# Nanobody mutations against Cannabis sativa beta-glucosidase

Target, beta-glucosidase from Cannabis sativa: MKETCFEKFGEKVKHWITFNEPHIFSTQGYDLGLEAPGRCTFCKAGSSATEPYIVAHNLLLSHATAANIYTKNYKPKQKGSIGISLDVTWYEPASNSTADVEATKRAQDFQLGWFLDPLIFGDYPKSMKERVKKRLPVFSKFEASLVKGSLDFVGINHYTTYYAWNRTVALNDTLQDSGALTIRK

Starting nanobody, numbered sequentially: QVQLVESGGGLVQAGGSLRLACIASGRTSSLEIMAWFRQAPGKEREFVAAIILSIGAAYYGESVKGRFTISRDNAKNTVYLQMNRLKPEDTAVYFCAALKTFSARFIRPDYLDFWGQGTQVTVSS

In silico complex, binder last:
Amino acid sequence: MKETCFEKFGEKVKHWITFNEPHIFSTQGYDLGLEAPGRCTFCKAGSSATEPYIVAHNLLLSHATAANIYTKNYKPKQKGSIGISLDVTWYEPASNSTADVEATKRAQDFQLGWFLDPLIFGDYPKSMKERVKKRLPVFSKFEASLVKGSLDFVGINHYTTYYAWNRTVALNDTLQDSGALTIRK
Amino acid sequence: QVQLVESGGGLVQAGGSLRLACIASGRTSSLEIMAWFRQAPGKEREFVAAIILSIGAAYYGESVKGRFTISRDNAKNTVYLQMNRLKPEDTAVYFCAALKTFSARFIRPDYLDFWGQGTQVTVSS
């Protein structure tokens, strides 16, 4: 599908965006169940413990594949650019305590770093790897090289700022995995 | 038309701290990313840290993660690098760099648009 679009529209479209707000898609569709396809642990179907991470991983690989095809086969002639658009929620610590400062970094990792760290470094944030463990998909060496630097630009859709603080919980969803509680500032 | 000026380098004992500053001047409203790189004698330029100016997100090279902190003051067009628990291996010329386009390739020196002249950091054992 994406390669057909590059062929048909590439002389007219000069700036491609592979996905818009993949964090929202992964979390609202598969963690919270608030948007299509409406999946979550307590919904009619789905698992908030695993599916948001699987969906996000597939989105990153799909993006990288499309970007690689475009850069190799179409960009030299069409002279365009390809990127991704990310939603960003910003977090500030609720207190100066070390625990809350660290929780704020984890909250940012589970929101922004989840998609941006693979694009910069070829791997997920360490905080996600440590807390999600085996439920977090792993990039092979080839996949990491494909994802790393797989774009010309990143679009930023910046929303509101939240306060974050440390908490310990037993539930397995993306918010609970971060170990951070948040509230709108 | 962007000029970058580093300051705060010097000699410090192992385990010590230094704070570098980079002041941007000129057409600074076009900048999306500011970064620190370093170069030891006979070595290639190594990514140290970067900050996305619009949102404040910070990224670090593996060798400095947990020890260095990059921060910004957009009102002063200034970026800081707080370097803690310094090691002799951190001895290098530290360069400020900037990029007009938010690209995920900012860790590669050849993608940066503007560079400062550098400031020497020497960590004695």

All structures and effects on binding described here are computed, not measured.

## CDR2 and the target's loop and helix

The first design carries I55→R/R105→S. In the starting binder, I55 of CDR2 rests against target V88 and H158. R105 of CDR3 forms a salt bridge with target D152 and hydrogen bonds to the backbone of G149 and L151, despite the like charge of nearby K75. This design is predicted to fall far short of the start and is dropped. It has no reliable pose, so the cause is unclear, though serine is probably too short to replace arginine's bonds.

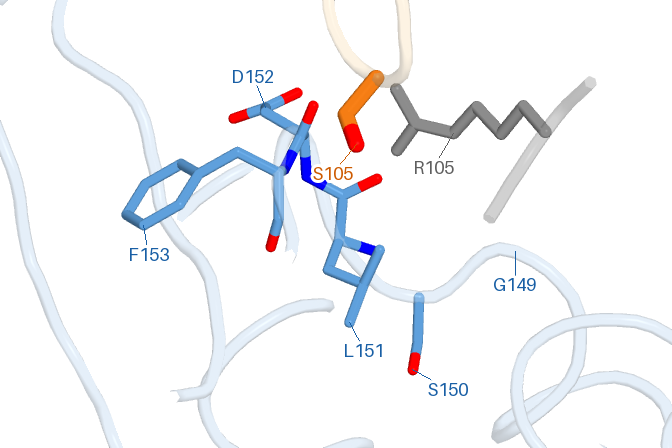
R105→S overlaid on the earlier pose near target G149, L151 and D152, with the old side chain gray, the new one orange and target residues blue. Only one of the repeated predictions is pictured each time, with dashes for its possible hydrogen bonds; the text follows the consensus of the predictions, so the two can differ.

Next comes Y59→R/S103→T. Y59 in CDR2 lies on target helix residues L116, I120 and F121, while S103 in CDR3 only grazes target L151, D152 and F153. There is reason to expect much stronger binding, and this becomes the best design so far. R59 keeps contact with I120 and F121 and gains a salt bridge to target D117, while T103 hydrogen bonds to the backbone of L151 and D152. Both plausibly help by pairing polar groups beside a hydrophobic patch, but their shares cannot be separated.

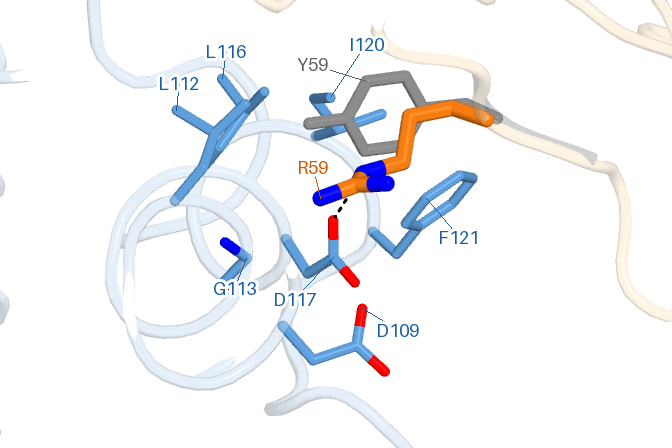
Y59→R beside target L116, D117, I120 and F121.

## CDR3 along the target strand

T101→L replaces a threonine that only brushes target D152 and F153. Predicted binding drops sharply, and the mutation is discarded. No dependable pose emerges, and such light contacts do not explain the loss. Threonine may help shape the loop.

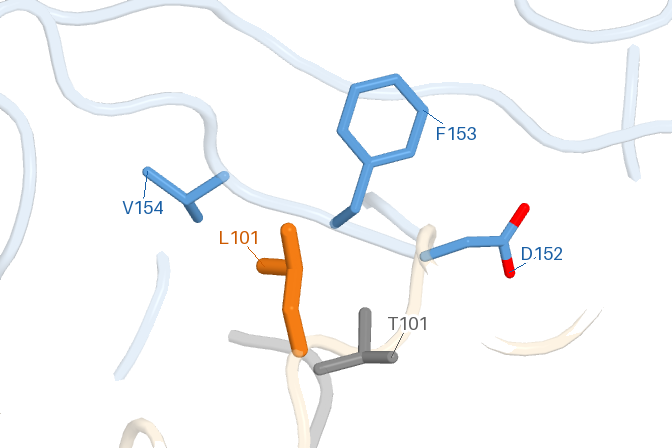
T101→L overlaid on the earlier pose near target D152, F153 and V154.

A104→P alters an alanine nestled against target L119, I120 and L151. My guess from the prediction is that it greatly weakens binding in this design, so A104 stays. The model cannot place the variant with confidence, which leaves the reason open.

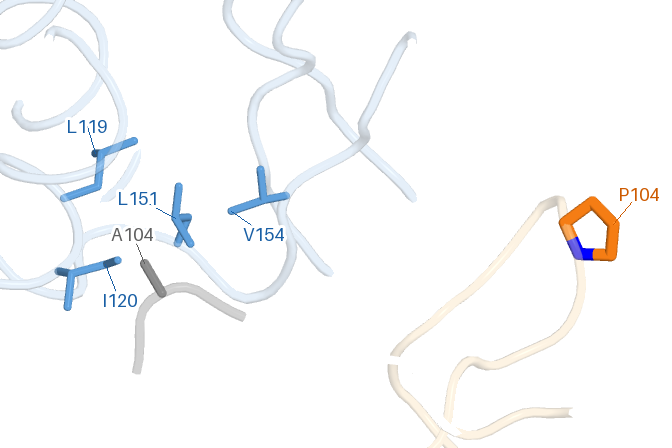
A104→P overlaid on the earlier pose near target L119, I120 and L151.

T103→V changes the residue that hydrogen bonds to the backbone of target L151 and D152. The binder bearing it is predicted to do far worse than the best design so far and is set aside. Its pose is uncertain. Valine has nearly threonine's shape but no hydroxyl, suggesting that the hydrogen bonding matters.

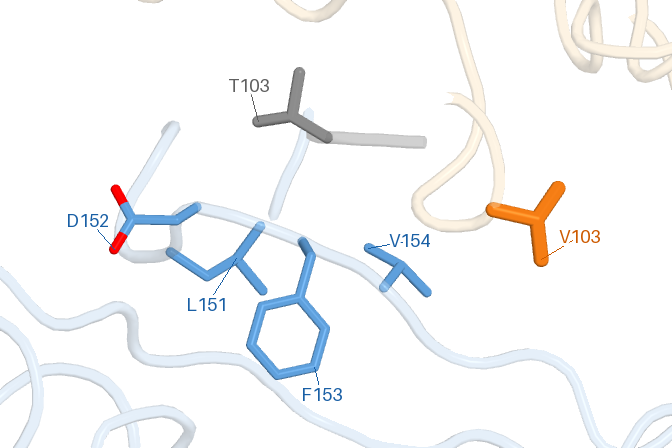
T103→V overlaid on the earlier pose near target L151, D152 and F153.

## Hydrophobic contacts and their polar neighbors

In I33→L/I107→L, I33 of CDR1 has no lasting target contact, and I107 of CDR3 leans on target I120 and F121. Stronger binding is expected, and both mutations are carried forward. L33 still makes no steady contact, and L107 touches the same residues. Elsewhere, binder I55 exchanges target V88 for I156, and framework F47 leaves target F121. The binder may settle a little differently, but the contacts single out neither mutation.

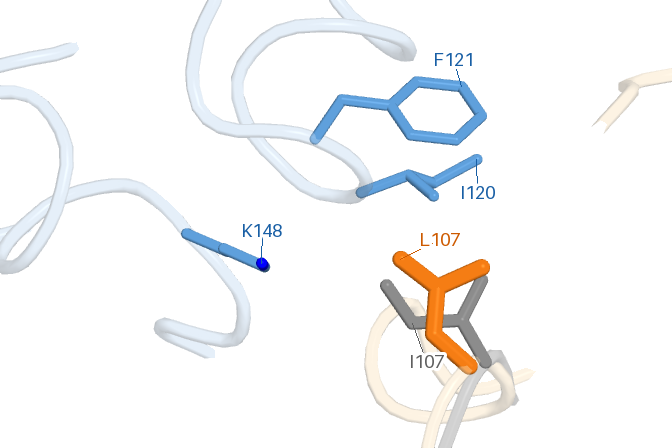
I107→L beside target I120, F121 and K148.

R105→V/F106→W changes the arginine bonded to target G149, L151 and D152, and the phenylalanine lying on target I120. The computed effect on binding is steeply downward, so neither is kept. There is no trustworthy pose. Valine cannot form arginine's side-chain bonds, which might suffice as a cause, and tryptophan's own effect is unknown.

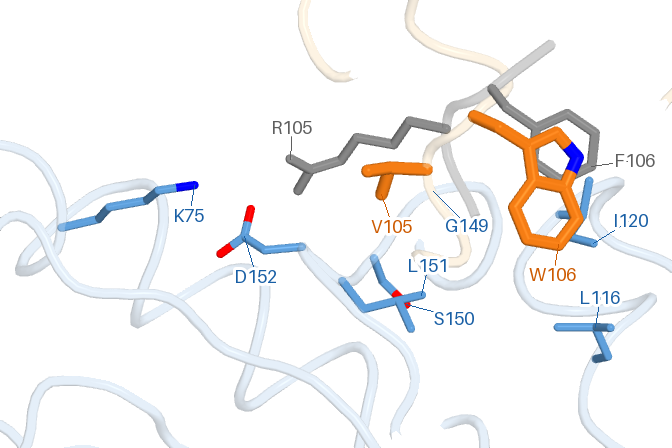
R105→V/F106→W near target I120, G149, L151 and D152.

The next design is F102→Y/T103→P. F102 sits against target L116, V154 and I156 and shares a backbone-to-backbone hydrogen bond with V154. T103 now bonds to the backbone of target D152. The prediction points to much weaker binding, and the pair is dropped. No convincing pose is found. Tyrosine would bring a hydroxyl into hydrophobic surroundings, and proline cannot donate a hydrogen bond, so either could be responsible.

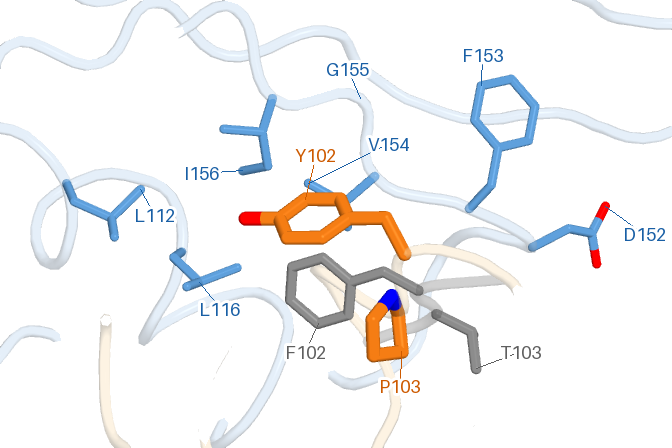
F102→Y/T103→P overlaid on the earlier pose near target L116, D152, V154 and I156.

With R59→F/T103→F, the binder changes R59, which touches target F121 and pairs with D117, and T103, bonded to the backbone of target D152. It is predicted to perform far below the best design so far and goes no further. Its placement is unresolved, but aromatic bulk probably cannot substitute for the salt bridge and the hydroxyl.

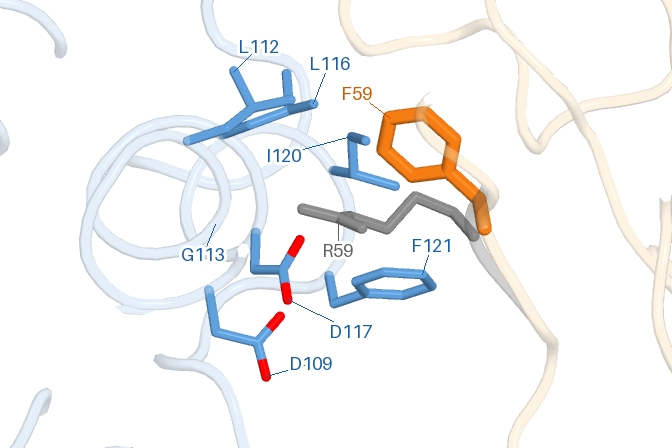
R59→F overlaid on the earlier pose near target D117, I120 and F121.

L107→W enlarges the leucine resting on target I120 and F121. Binding is expected to be much weaker, so L107 remains. W107 hydrogen bonds to the backbone of I120 and reaches target K148, while binder R59 regains contact with I120. However, position 107 no longer packs against I120 and F121, suggesting that a compact hydrophobic fit is worth more than the added bond.

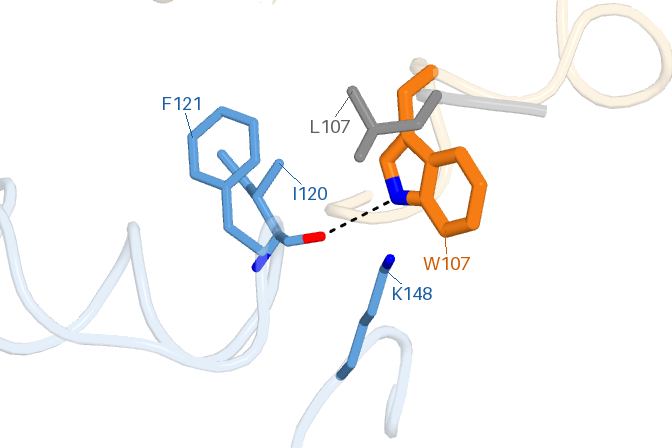
L107→W beside target I120, F121 and K148.

A104→S/F106→L changes the alanine against target L119, I120 and L151 and the ring on target I120. Modelled binding falls a long way, and both mutations are discarded. With no reliable pose, the cause is uncertain: serine may be too polar for this hydrophobic spot, or leucine may cover I120 less well.

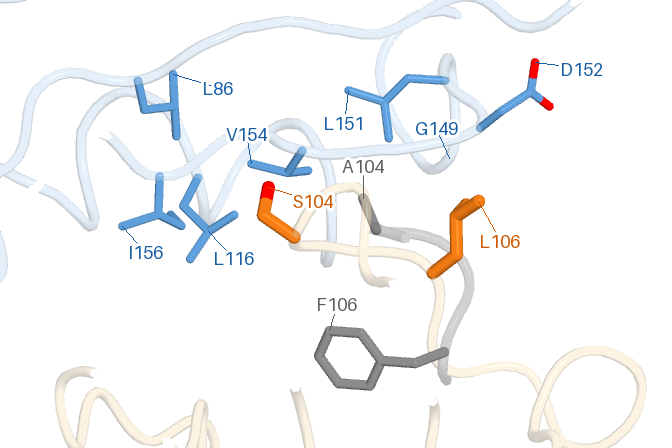
A104→S/F106→L overlaid on the earlier pose near target L116, L151 and V154.

A104→W/F106→Y revisits the same positions, with A104 still on target L119, I120 and L151 and F106 on I120. My guess, following the model, is a large loss of binding, and the pair is not kept. The pose is again undetermined. Tryptophan may be too large for alanine's space, although tyrosine could also contribute.

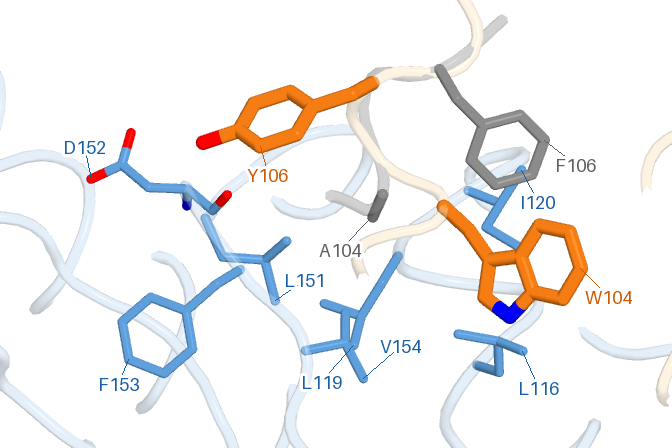
A104→W/F106→Y overlaid on the earlier pose near target L119, I120 and L151.

## The charged contacts and the edges of the site

R59→S shortens the residue that touches target F121 and forms the salt bridge with D117. This binder is predicted to trail the best design so far by a wide margin and is dropped. It adopts a different pose, with S59 touching target I183 and hydrogen bonding to the backbone of R184. The shift suggests that arginine helps hold the binder at its site.

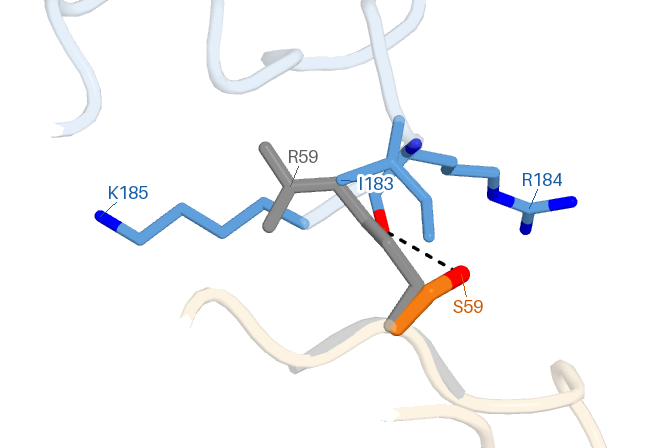
R59→S near target I183, R184 and K185, with the old binder overlaid on the new pose.

I55→H/R105→M follows. I55 contacts target I156 and H158 and makes a backbone hydrogen bond with W90, while R105 bonds to target G149, L151 and D152. There is reason to expect far weaker binding, so both residues stay as they were. The model finds no settled pose. Methionine offers length without charge or hydrogen-bond donors, a plausible cause, but histidine may share the responsibility.

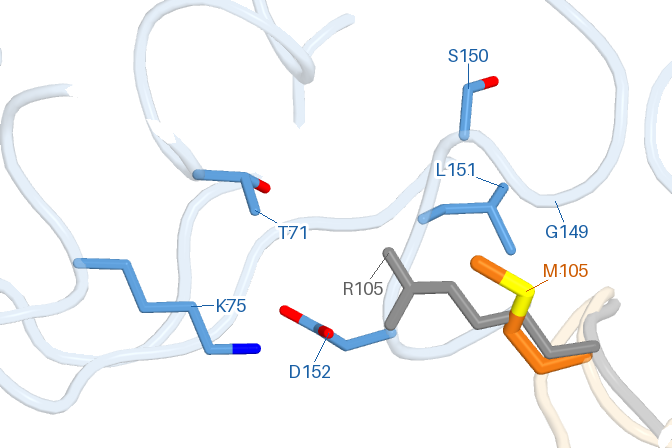
R105→M overlaid on the earlier pose near target K75, G149, L151 and D152.

I55→L is a subtler change to the residue beside target W90, I156 and H158. Predicted binding is about level, and the best design so far keeps I55. L55 retains the backbone bond and the contacts with I156 and H158, and adds packing against target V88 and W90. This surface seems to accept either aliphatic shape.

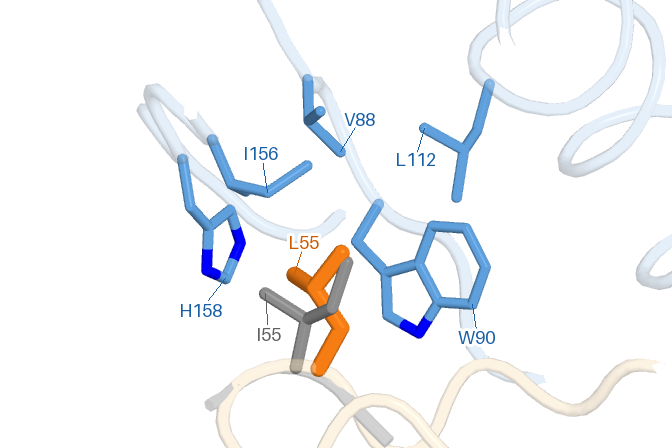
I55→L beside target V88, W90, I156 and H158.

R105→E reverses the charge of the residue that pairs with target D152, bonds to the backbone of G149 and L151, and lies near K75. The prediction is that it weakens binding greatly, and R105 is retained. E105 keeps only a contact with G149. Glutamate might seem suited to K75, but it loses the salt bridge and hydrogen bonds and probably repels D152.

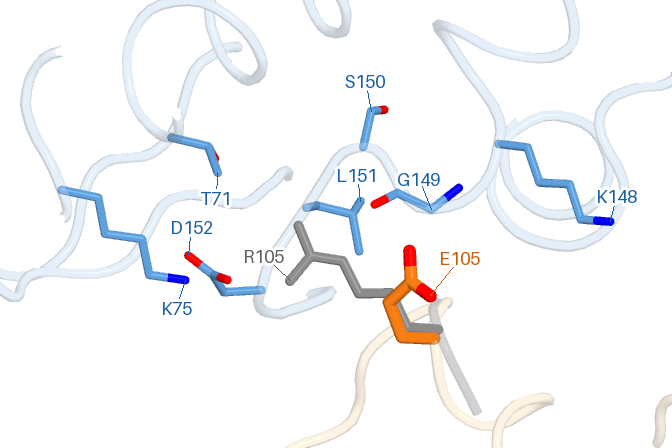
R105→E beside target K75, G149, L151 and D152.

## The CDR3 contact with target L119, I120 and L151

A104→P returns, now in a binder containing L33 and L107, where A104 still touches target L119, I120 and L151. This design is predicted to outperform the best design so far, and the mutation is kept. P104 preserves those contacts and extends to target F153 and V154. Its ring may fill the space better and stiffen the loop. The same mutation was predicted to do far worse before I33→L/I107→L, so its effect may depend on that background, though the contacts do not show why.

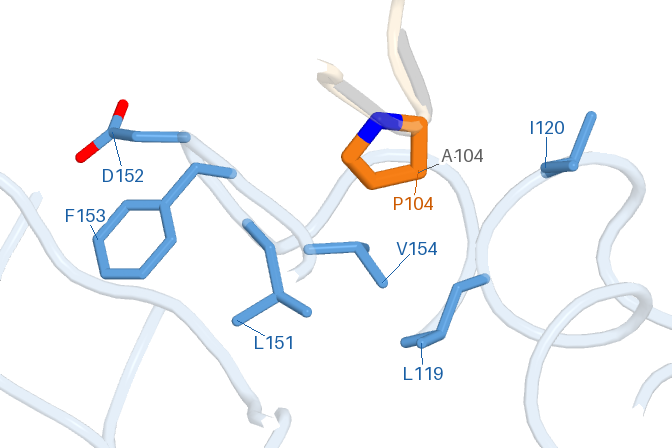
A104→P beside target L119, I120, L151, F153 and V154.

## The final design and what the target favors

The best design overall carries I33→L/Y59→R/S103→T/A104→P/I107→L. It is predicted to bind far better than the start, with a confidently modelled interface.

Final sequence: QVQLVESGGGLVQAGGSLRLACIASGRTSSLELMAWFRQAPGKEREFVAAIILSIGAARYGESVKGRFTISRDNAKNTVYLQMNRLKPEDTAVYFCAALKTFTPRFLRPDYLDFWGQGTQVTVSS

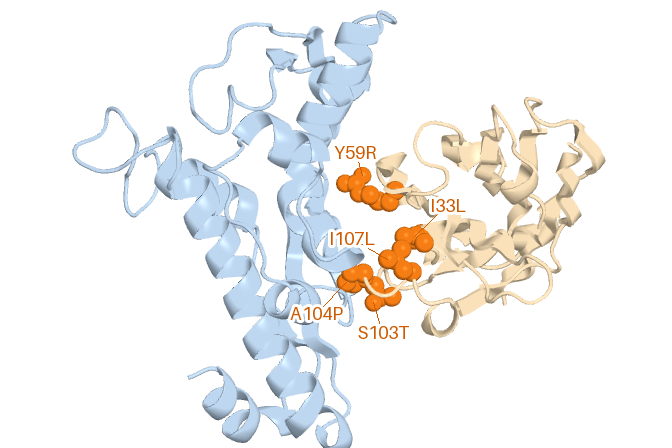
The whole final complex, with the target pale blue, the binder pale orange and side chains that differ from the start as orange spheres.

The predictions favor a closely fitted hydrophobic center held by specific polar bonds. Binder F102 lies on target L116, V154 and I156, while F106 and L107 cover target I120 and L107 also reaches F121. Position 104 appears to suit a compact nonpolar residue, with proline favored only in the later background. At the edge, isoleucine or leucine at 55 fits target I156 and H158, alongside binder A57 on target W90.

Around that center, the predictions favor R59 for target D117, R105 for target D152 and the neighboring backbone, and threonine's hydroxyl at 103. They argue against serine at 59, glutamate at 105, valine at 103, leucine at 101 and tryptophan at 107. Replacements at 102 and 106 fared poorly only in combination with other mutations, so keeping those phenylalanines is a cautious choice rather than a demonstrated requirement.